# Side-chain choices for a nanobody against the Ribonuclease 3 DRBM domain

The target was the DRBM domain of Ribonuclease 3 from Bordetella pertussis, the double-stranded RNA-binding module of an RNA-processing enzyme. The site combined a stretch of β-strands with the face of a neighboring helix, offering small nonpolar side chains, exposed backbone and several charged groups.

Target sequence: DAKTLLQEFLQGRKLALPQYTVVATHGAAHSQQFEVECAIPALEIKIVAPGASRRAAEQSAAKVALEAAQA

Starting nanobody (VHH) sequence: QVQLVESGGGLVQPGGSLRLSCAASGRGFIFKKINWVRQPPGKGLEWVSGIFIGIDAKVYADSVEGRFTIIRDNDKKMVYLQMTSLKTEDTAVYYCAKDAAVFNGEITSIDSEGQGTQVTVSS

The predicted pose of the binder on its target:
């Protein structure tokens, strides 16, 4: 999954692991959305992404963070 | 860091349309979440919509879903709020903000720097 791939990428470069923080919840009572920030301080990367669960939002943020790190 | 300036407000009739602009400058735009928030007369701030610039993902408050569309233009560093089917309860000063914490529809923190742009929906 994206969190594991990002971790492996950072470990291969001897960089600190990502930090994940919930920064928002919203949506109707029957449909919650979460937003998670994935931070990679050594690369000055902070990505916020949404998801239907905390884990889904983390995976989405990790995927975009990995793309930013490889660009 | 990113600086944001709002524009495009005005007076419209119920059922009308209006497009607000949020002009960004500075570094880091591509990795920011940009939010629209509003302050109705005599009330506190209400979160309206947000866009995740780097992934072009969008979220909306229930009260505006289906009527408002948030749009980005990365080349021009612009975010827009396209409002349609406007109602008198949409009357407010609208702000764009880069850093907001929003829990269960409520703003718990916000980083807004602009003066806002007034939207008035009235017959």

All structures, and whether each change helped or hurt binding, came from computation and were not checked by experiment. Numbering is sequential along each chain, not by an antibody scheme. Target residues are always labeled as such, and all others belong to the binder.

In the starting model, F52 lay against target E35, V48, A49 and P50, while K33 formed a salt bridge with target E35. F103 covered target V22 through T25, and V102 and N104 made backbone hydrogen bonds with target T25. Toward the helix, F31 met target I47 and A68, and I55 met target A49 and V64. Each variant was built on and compared with the baseline, the best design up to that point.

## The face opposite the target's strands

A100→L was computed to be strongly unfavorable. Alanine had only grazed target V23, and with leucine the binder could not be placed reliably on the target. So light a contact did not explain so large an effect, and the starting design remained the baseline.

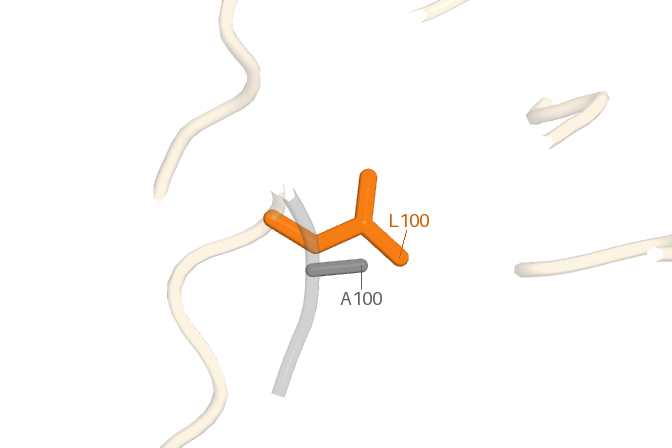
A100→L, with the old side chain gray and the new one orange; target residues, blue in close-ups, were too distant to draw here. These views use one predicted model apiece and draw its polar contacts as dashes; a bond that most other predictions lack is treated as absent in the text.

The pair F52→Y + A57→E was also computed to be strongly unfavorable. F52 and A57 had both rested on target P50, with F52 also reaching target E35, V48 and A49, but the variant had no dependable pose. Both mutations added polarity beside a largely nonpolar patch, though their effects could not be separated here.

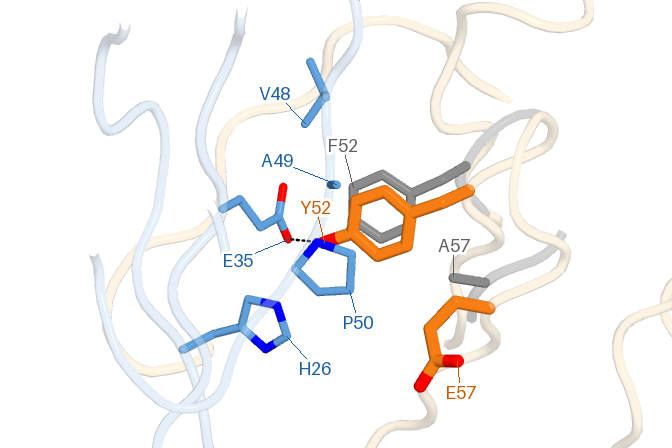
F52→Y + A57→E, with target H26, E35, V48, A49 and P50.

On its own, F52→Y was computed to be unfavorable. The ring's packing across the strands gave way to an uncertain binding mode. Tyrosine differs only by a hydroxyl, which may have lacked room or a hydrogen-bond partner. The larger loss in the preceding pair suggested that A57→E had added a cost of its own.

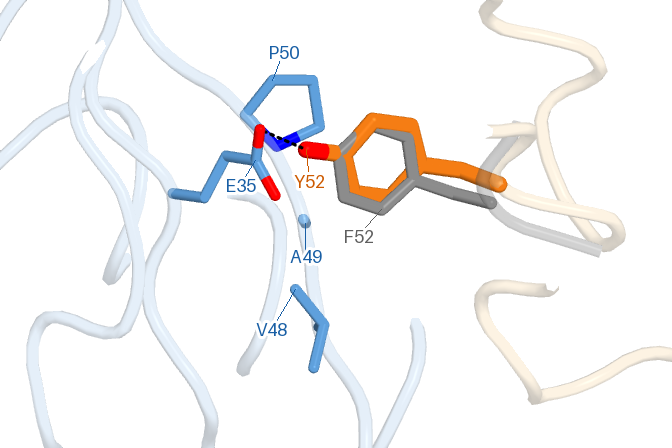
F52→Y, with target E35, V48, A49 and P50.

For K33→A + A100→L, the computed effect was strongly unfavorable. Alanine could not replace the lysine's salt bridge to target E35, and no convincing complex emerged. Because A100→L alone had already been very costly on this baseline, the result said little about K33 itself.

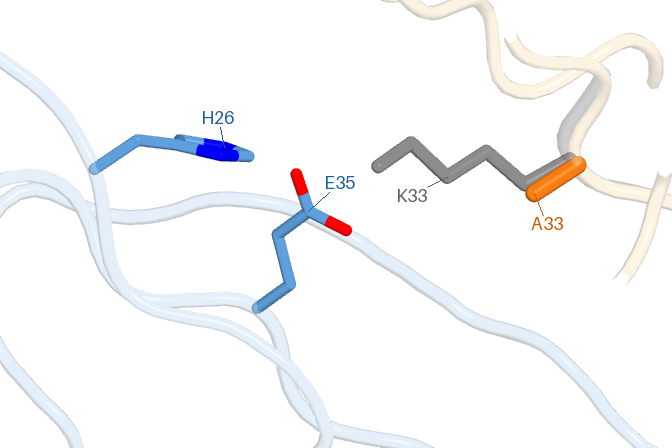
K33→A, with the variant laid onto the earlier design's pose beside target H26 and E35.

F52→M + F103→S was computed to be unfavorable. The original rings had covered separate patches, one around target V48 to P50 and the other along target V22 to T25. Without them the binder's position was unresolved. Flexible methionine and small, polar serine probably offered less packing surface, but neither could be blamed individually.

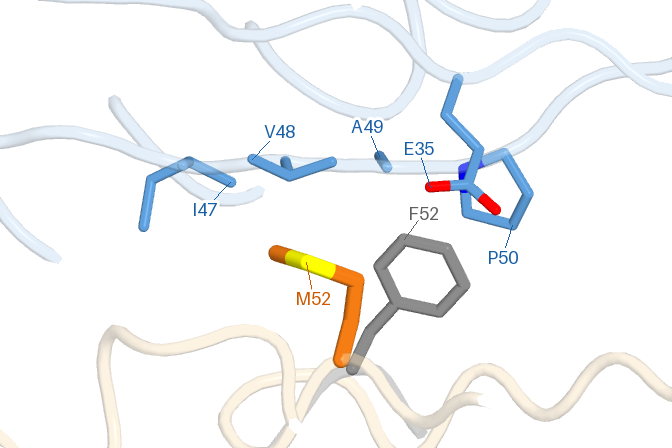
F52→M, with the variant laid onto the earlier design's pose beside target E35, I47, V48, A49 and P50.

## Across the site, from helix to strand edge

Computation rated F31→D unfavorable. Phenylalanine had spanned target I47 on a strand and target A68 on the helix, whereas the aspartate variant gave no trustworthy pose. A short, charged side chain is costly to strip of water, and these nonpolar residues likely offered nothing in return.

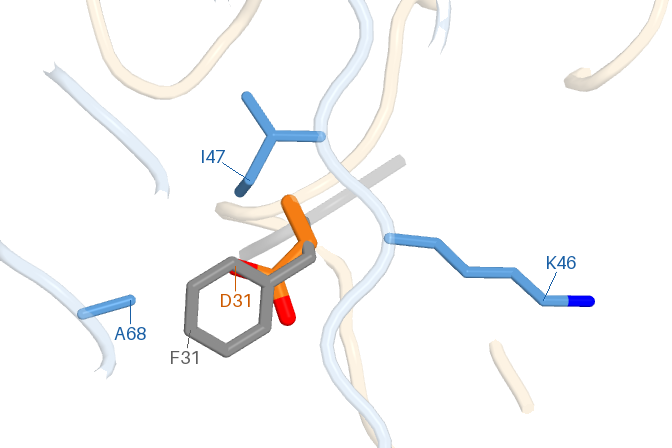
F31→D, with target K46, I47 and A68.

K33→Y was computed to be strongly unfavorable. Lysine had both lain against target E35 and paired with its charge, while tyrosine's contacts could not be established. Tyrosine can donate a hydrogen bond, but it is neutral and rigid, so the loss of the salt bridge was a plausible cause.

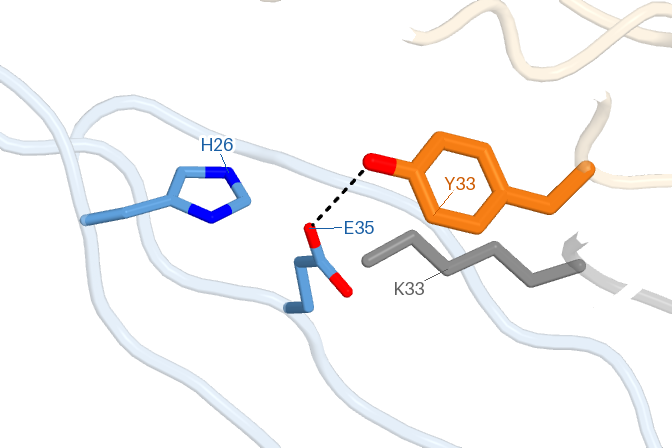
K33→Y, with target H26 and E35.

With V102→F, the prediction was again strongly unfavorable. V102 had bonded to target T25 backbone to backbone, and the variant could not be positioned with confidence. Phenylalanine has the same backbone groups, so any effect on that bond would have been indirect. Valine's β-branched side chain favors an extended shape, which a bulky ring may have disturbed.

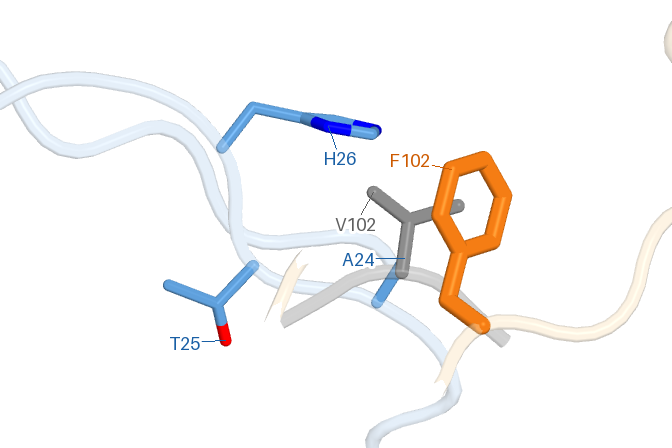
V102→F, with target A24, T25 and H26.

V59→Y was computed to be roughly neutral and was not carried forward. Valine had only brushed target H26 and E35, whereas tyrosine formed a hydrogen bond to target Q33. Elsewhere, K32 gained a hydrogen bond to the backbone of target K46, and I55 lost its packing on target A49. New hydrogen bonds often replace bonds to water, which may be why these brought no net benefit.

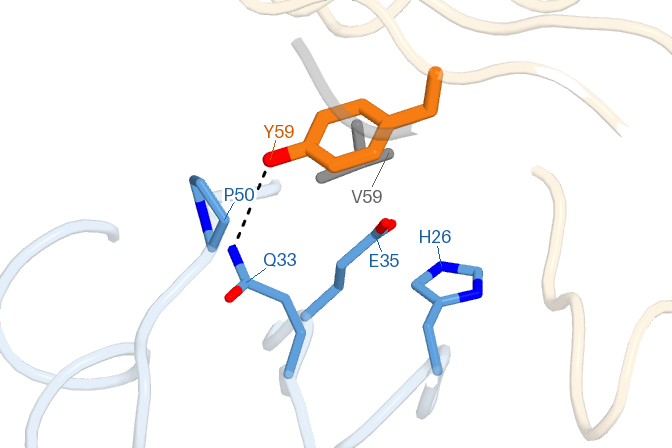
V59→Y, with target H26, Q33, E35 and P50.

Combining F52→Y + V59→T gave a strongly unfavorable computed result. Neither the broad contact at position 52 nor the light one at 59 could be traced in the uncertain model. The loss exceeded that of F52→Y alone, suggesting that a further hydroxyl near target H26 and E35 added to the cost in this setting.

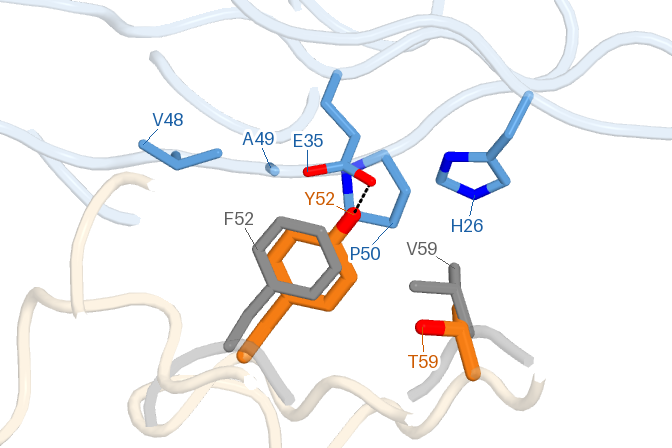
F52→Y + V59→T, with target H26, E35, V48, A49 and P50.

K33→L was computed to be strongly unfavorable. Leucine kept a hydrocarbon chain but removed the charge that had paired with target E35, and no reliable pose remained. With aromatic and aliphatic replacements both faring badly, the simplest inference was that this position depended on lysine's positive tip.

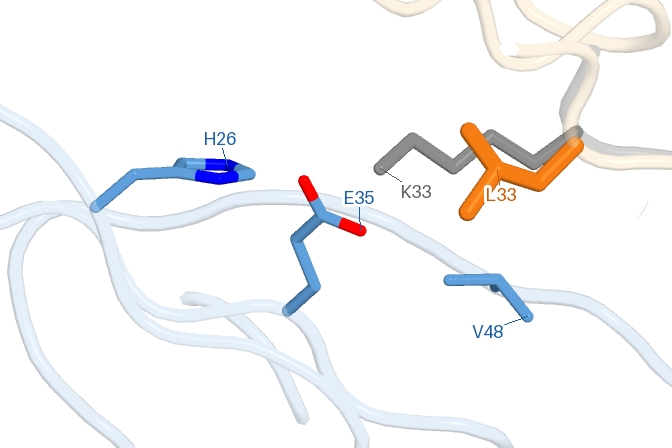
K33→L, with the variant laid onto the earlier design's pose beside target H26, E35 and V48.

The computed effect of F52→Y + F103→Y was strongly unfavorable. Both phenylalanines had packed broadly on the strands, yet the tyrosine version found no well-defined placement. Since the pair fared worse than F52→Y alone, a hydroxyl may also have suited the patch at target V22 to T25 poorly. The baseline was still the starting design.

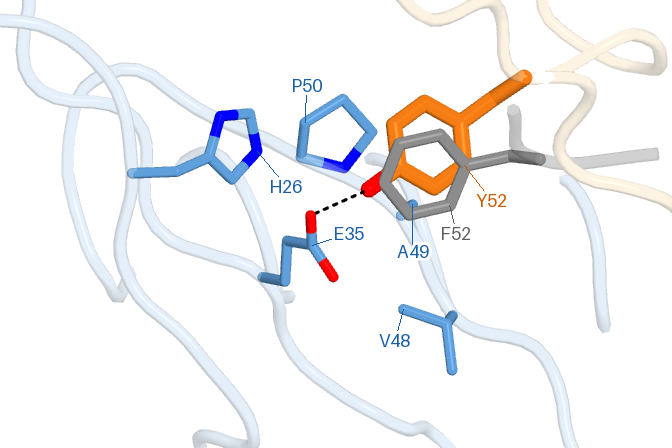
F52→Y, with target H26, E35, V48, A49 and P50.

## The binder loops around the helix and strands

I30→R was computed to be favorable and entered the baseline. Isoleucine had made no persistent contact with the target, and arginine only just reached target A71. That touch hardly explained the gain. One possibility was that a charged, flexible residue suited the rim of the interface better than a hydrophobic one.

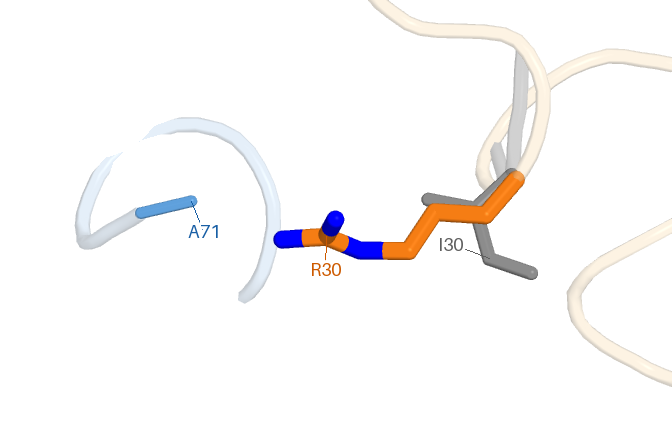
I30→R, with the old binder laid onto the new pose beside target A71.

On the baseline carrying R30, A100→S was computed to be unfavorable and was dropped. Alanine's faint contact with target V23 disappeared, and V102 lost a backbone hydrogen bond that it made to target V23 in this baseline. A polar residue at 100 may have shifted the loop, passing the cost to a neighbor.

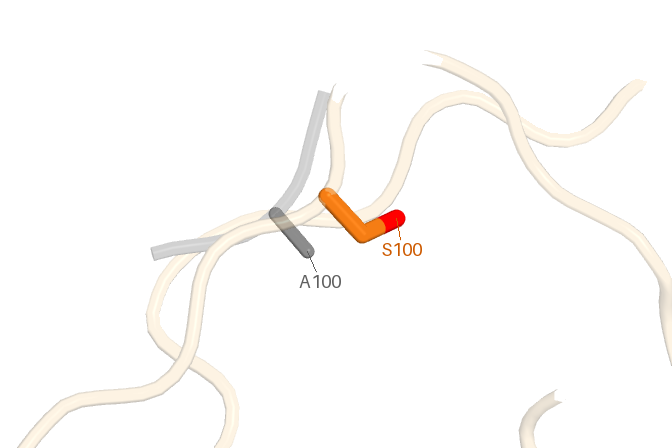
A100→S, with no target residue near enough to draw.

I53→G was computed to be strongly favorable and joined R30 in the baseline. Isoleucine had no lasting target contact, and glycine came only lightly against target V64, so direct packing did not account for the result. Removing the side chain may have let the loop sit closer to the helix, or allowed a backbone shape that larger residues resist.

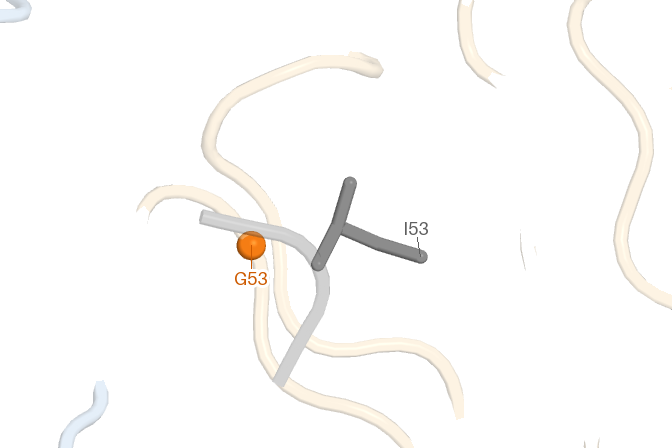
I53→G, with no target residue near enough to draw.

At the same position, G53→F was computed to be strongly unfavorable, so glycine stayed. The new ring did pack against target V64, but F31 lost target E67 and A71 and settled on target I47 instead. Bulk at 53 therefore seemed to draw F31 away from the end of the helix. This reading also fitted the starting design, where I53 went with an F31 that touched target I47.

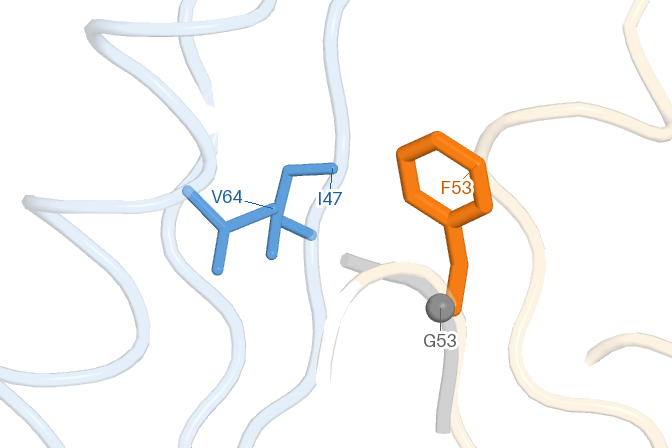
G53→F, with target I47 and V64.

For F52→W, the computed outcome was strongly unfavorable, and phenylalanine was retained. Tryptophan still lay on target E35, A49 and P50, but exchanged packing on target V48 for a hydrogen bond to that residue's backbone. Together with the tyrosine and methionine variants, this suggested a patch closely matched to the size and shape of a plain phenyl ring.

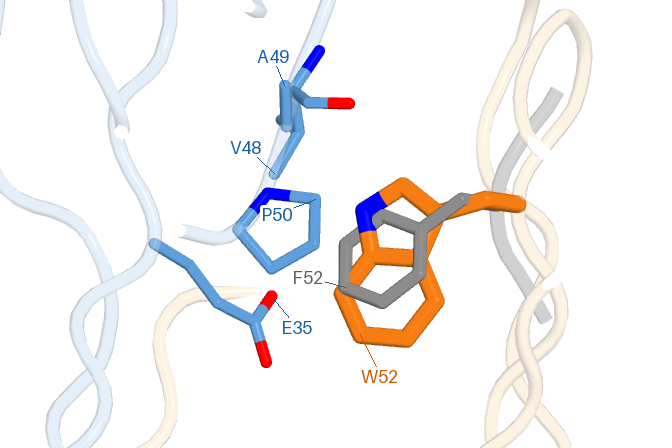
F52→W, with target E35, V48, A49 and P50.

G28→L + A100→L was computed to be favorable, and both mutations were kept. G28 had made no steady contact, while L28 lightly touched target E44, I45 and A68. L100 grazed target V23, as alanine had. A100→L alone had been strongly unfavorable in the starting design, but here it came with L28, R30 and G53. Its effect may have depended on that background, or L28 may have outweighed a remaining cost. Neither mutation could be credited separately.

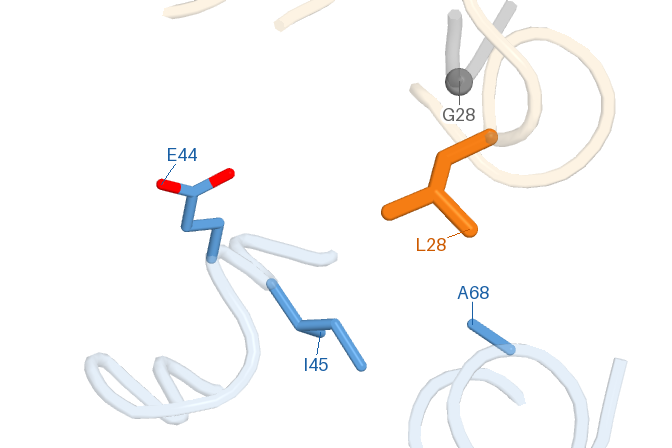
G28→L, with target E44, I45 and A68.

## The whole interface

The best design overall carried G28→L + I30→R + I53→G + A100→L, a combination computed to be strongly favorable relative to the start.

Final sequence: QVQLVESGGGLVQPGGSLRLSCAASGRLFRFKKINWVRQPPGKGLEWVSGIFGGIDAKVYADSVEGRFTIIRDNDKKMVYLQMTSLKTEDTAVYYCAKDLAVFNGEITSIDSEGQGTQVTVSS

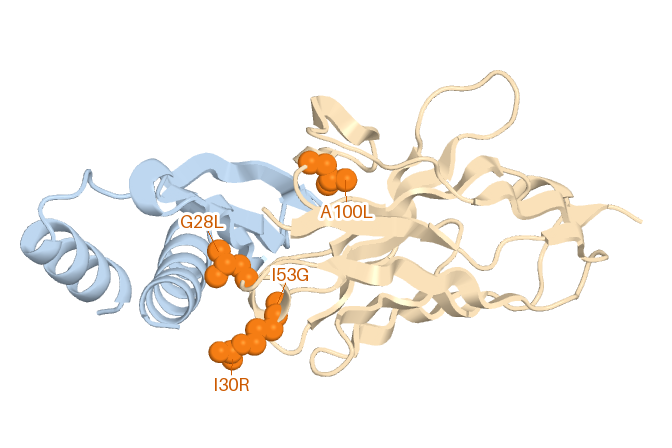
The final complex, with the target pale blue, the binder pale orange and the side chains that differ from the start as orange spheres.

This interface was predicted with confidence. F31 lay against target V64, E67, A68 and A71, and I55 bridged target A49, P50 and V64. F52 and F103 kept their patches on the strands, and W47 rested on target H26. A101 packed against target V23, while V102 bonded to the backbone of target V23 and T25. K33 kept its salt bridge to target E35, and target K46 accepted a backbone hydrogen bond from K32 and formed a salt bridge with D111. D99 sat near target E37, a possible repulsion that no variant tested.

Against this target, the predictions favored phenylalanines at 31, 52 and 103 to cover the largely nonpolar patches, although F103 was only ever changed alongside F52. They also favored lysine at 33 opposite target E35, valine at 102 where the backbones paired, and glycine at 53 beside the helix. At the rim they preferred arginine at 30, and leucines at 28 and 100 as a pair once R30 and G53 were present. They disfavored an acid at 31, a neutral residue at 33, a hydroxyl or larger ring at 52, serine at 100, and bulk at 53 or 102, even where a larger side chain made a new contact.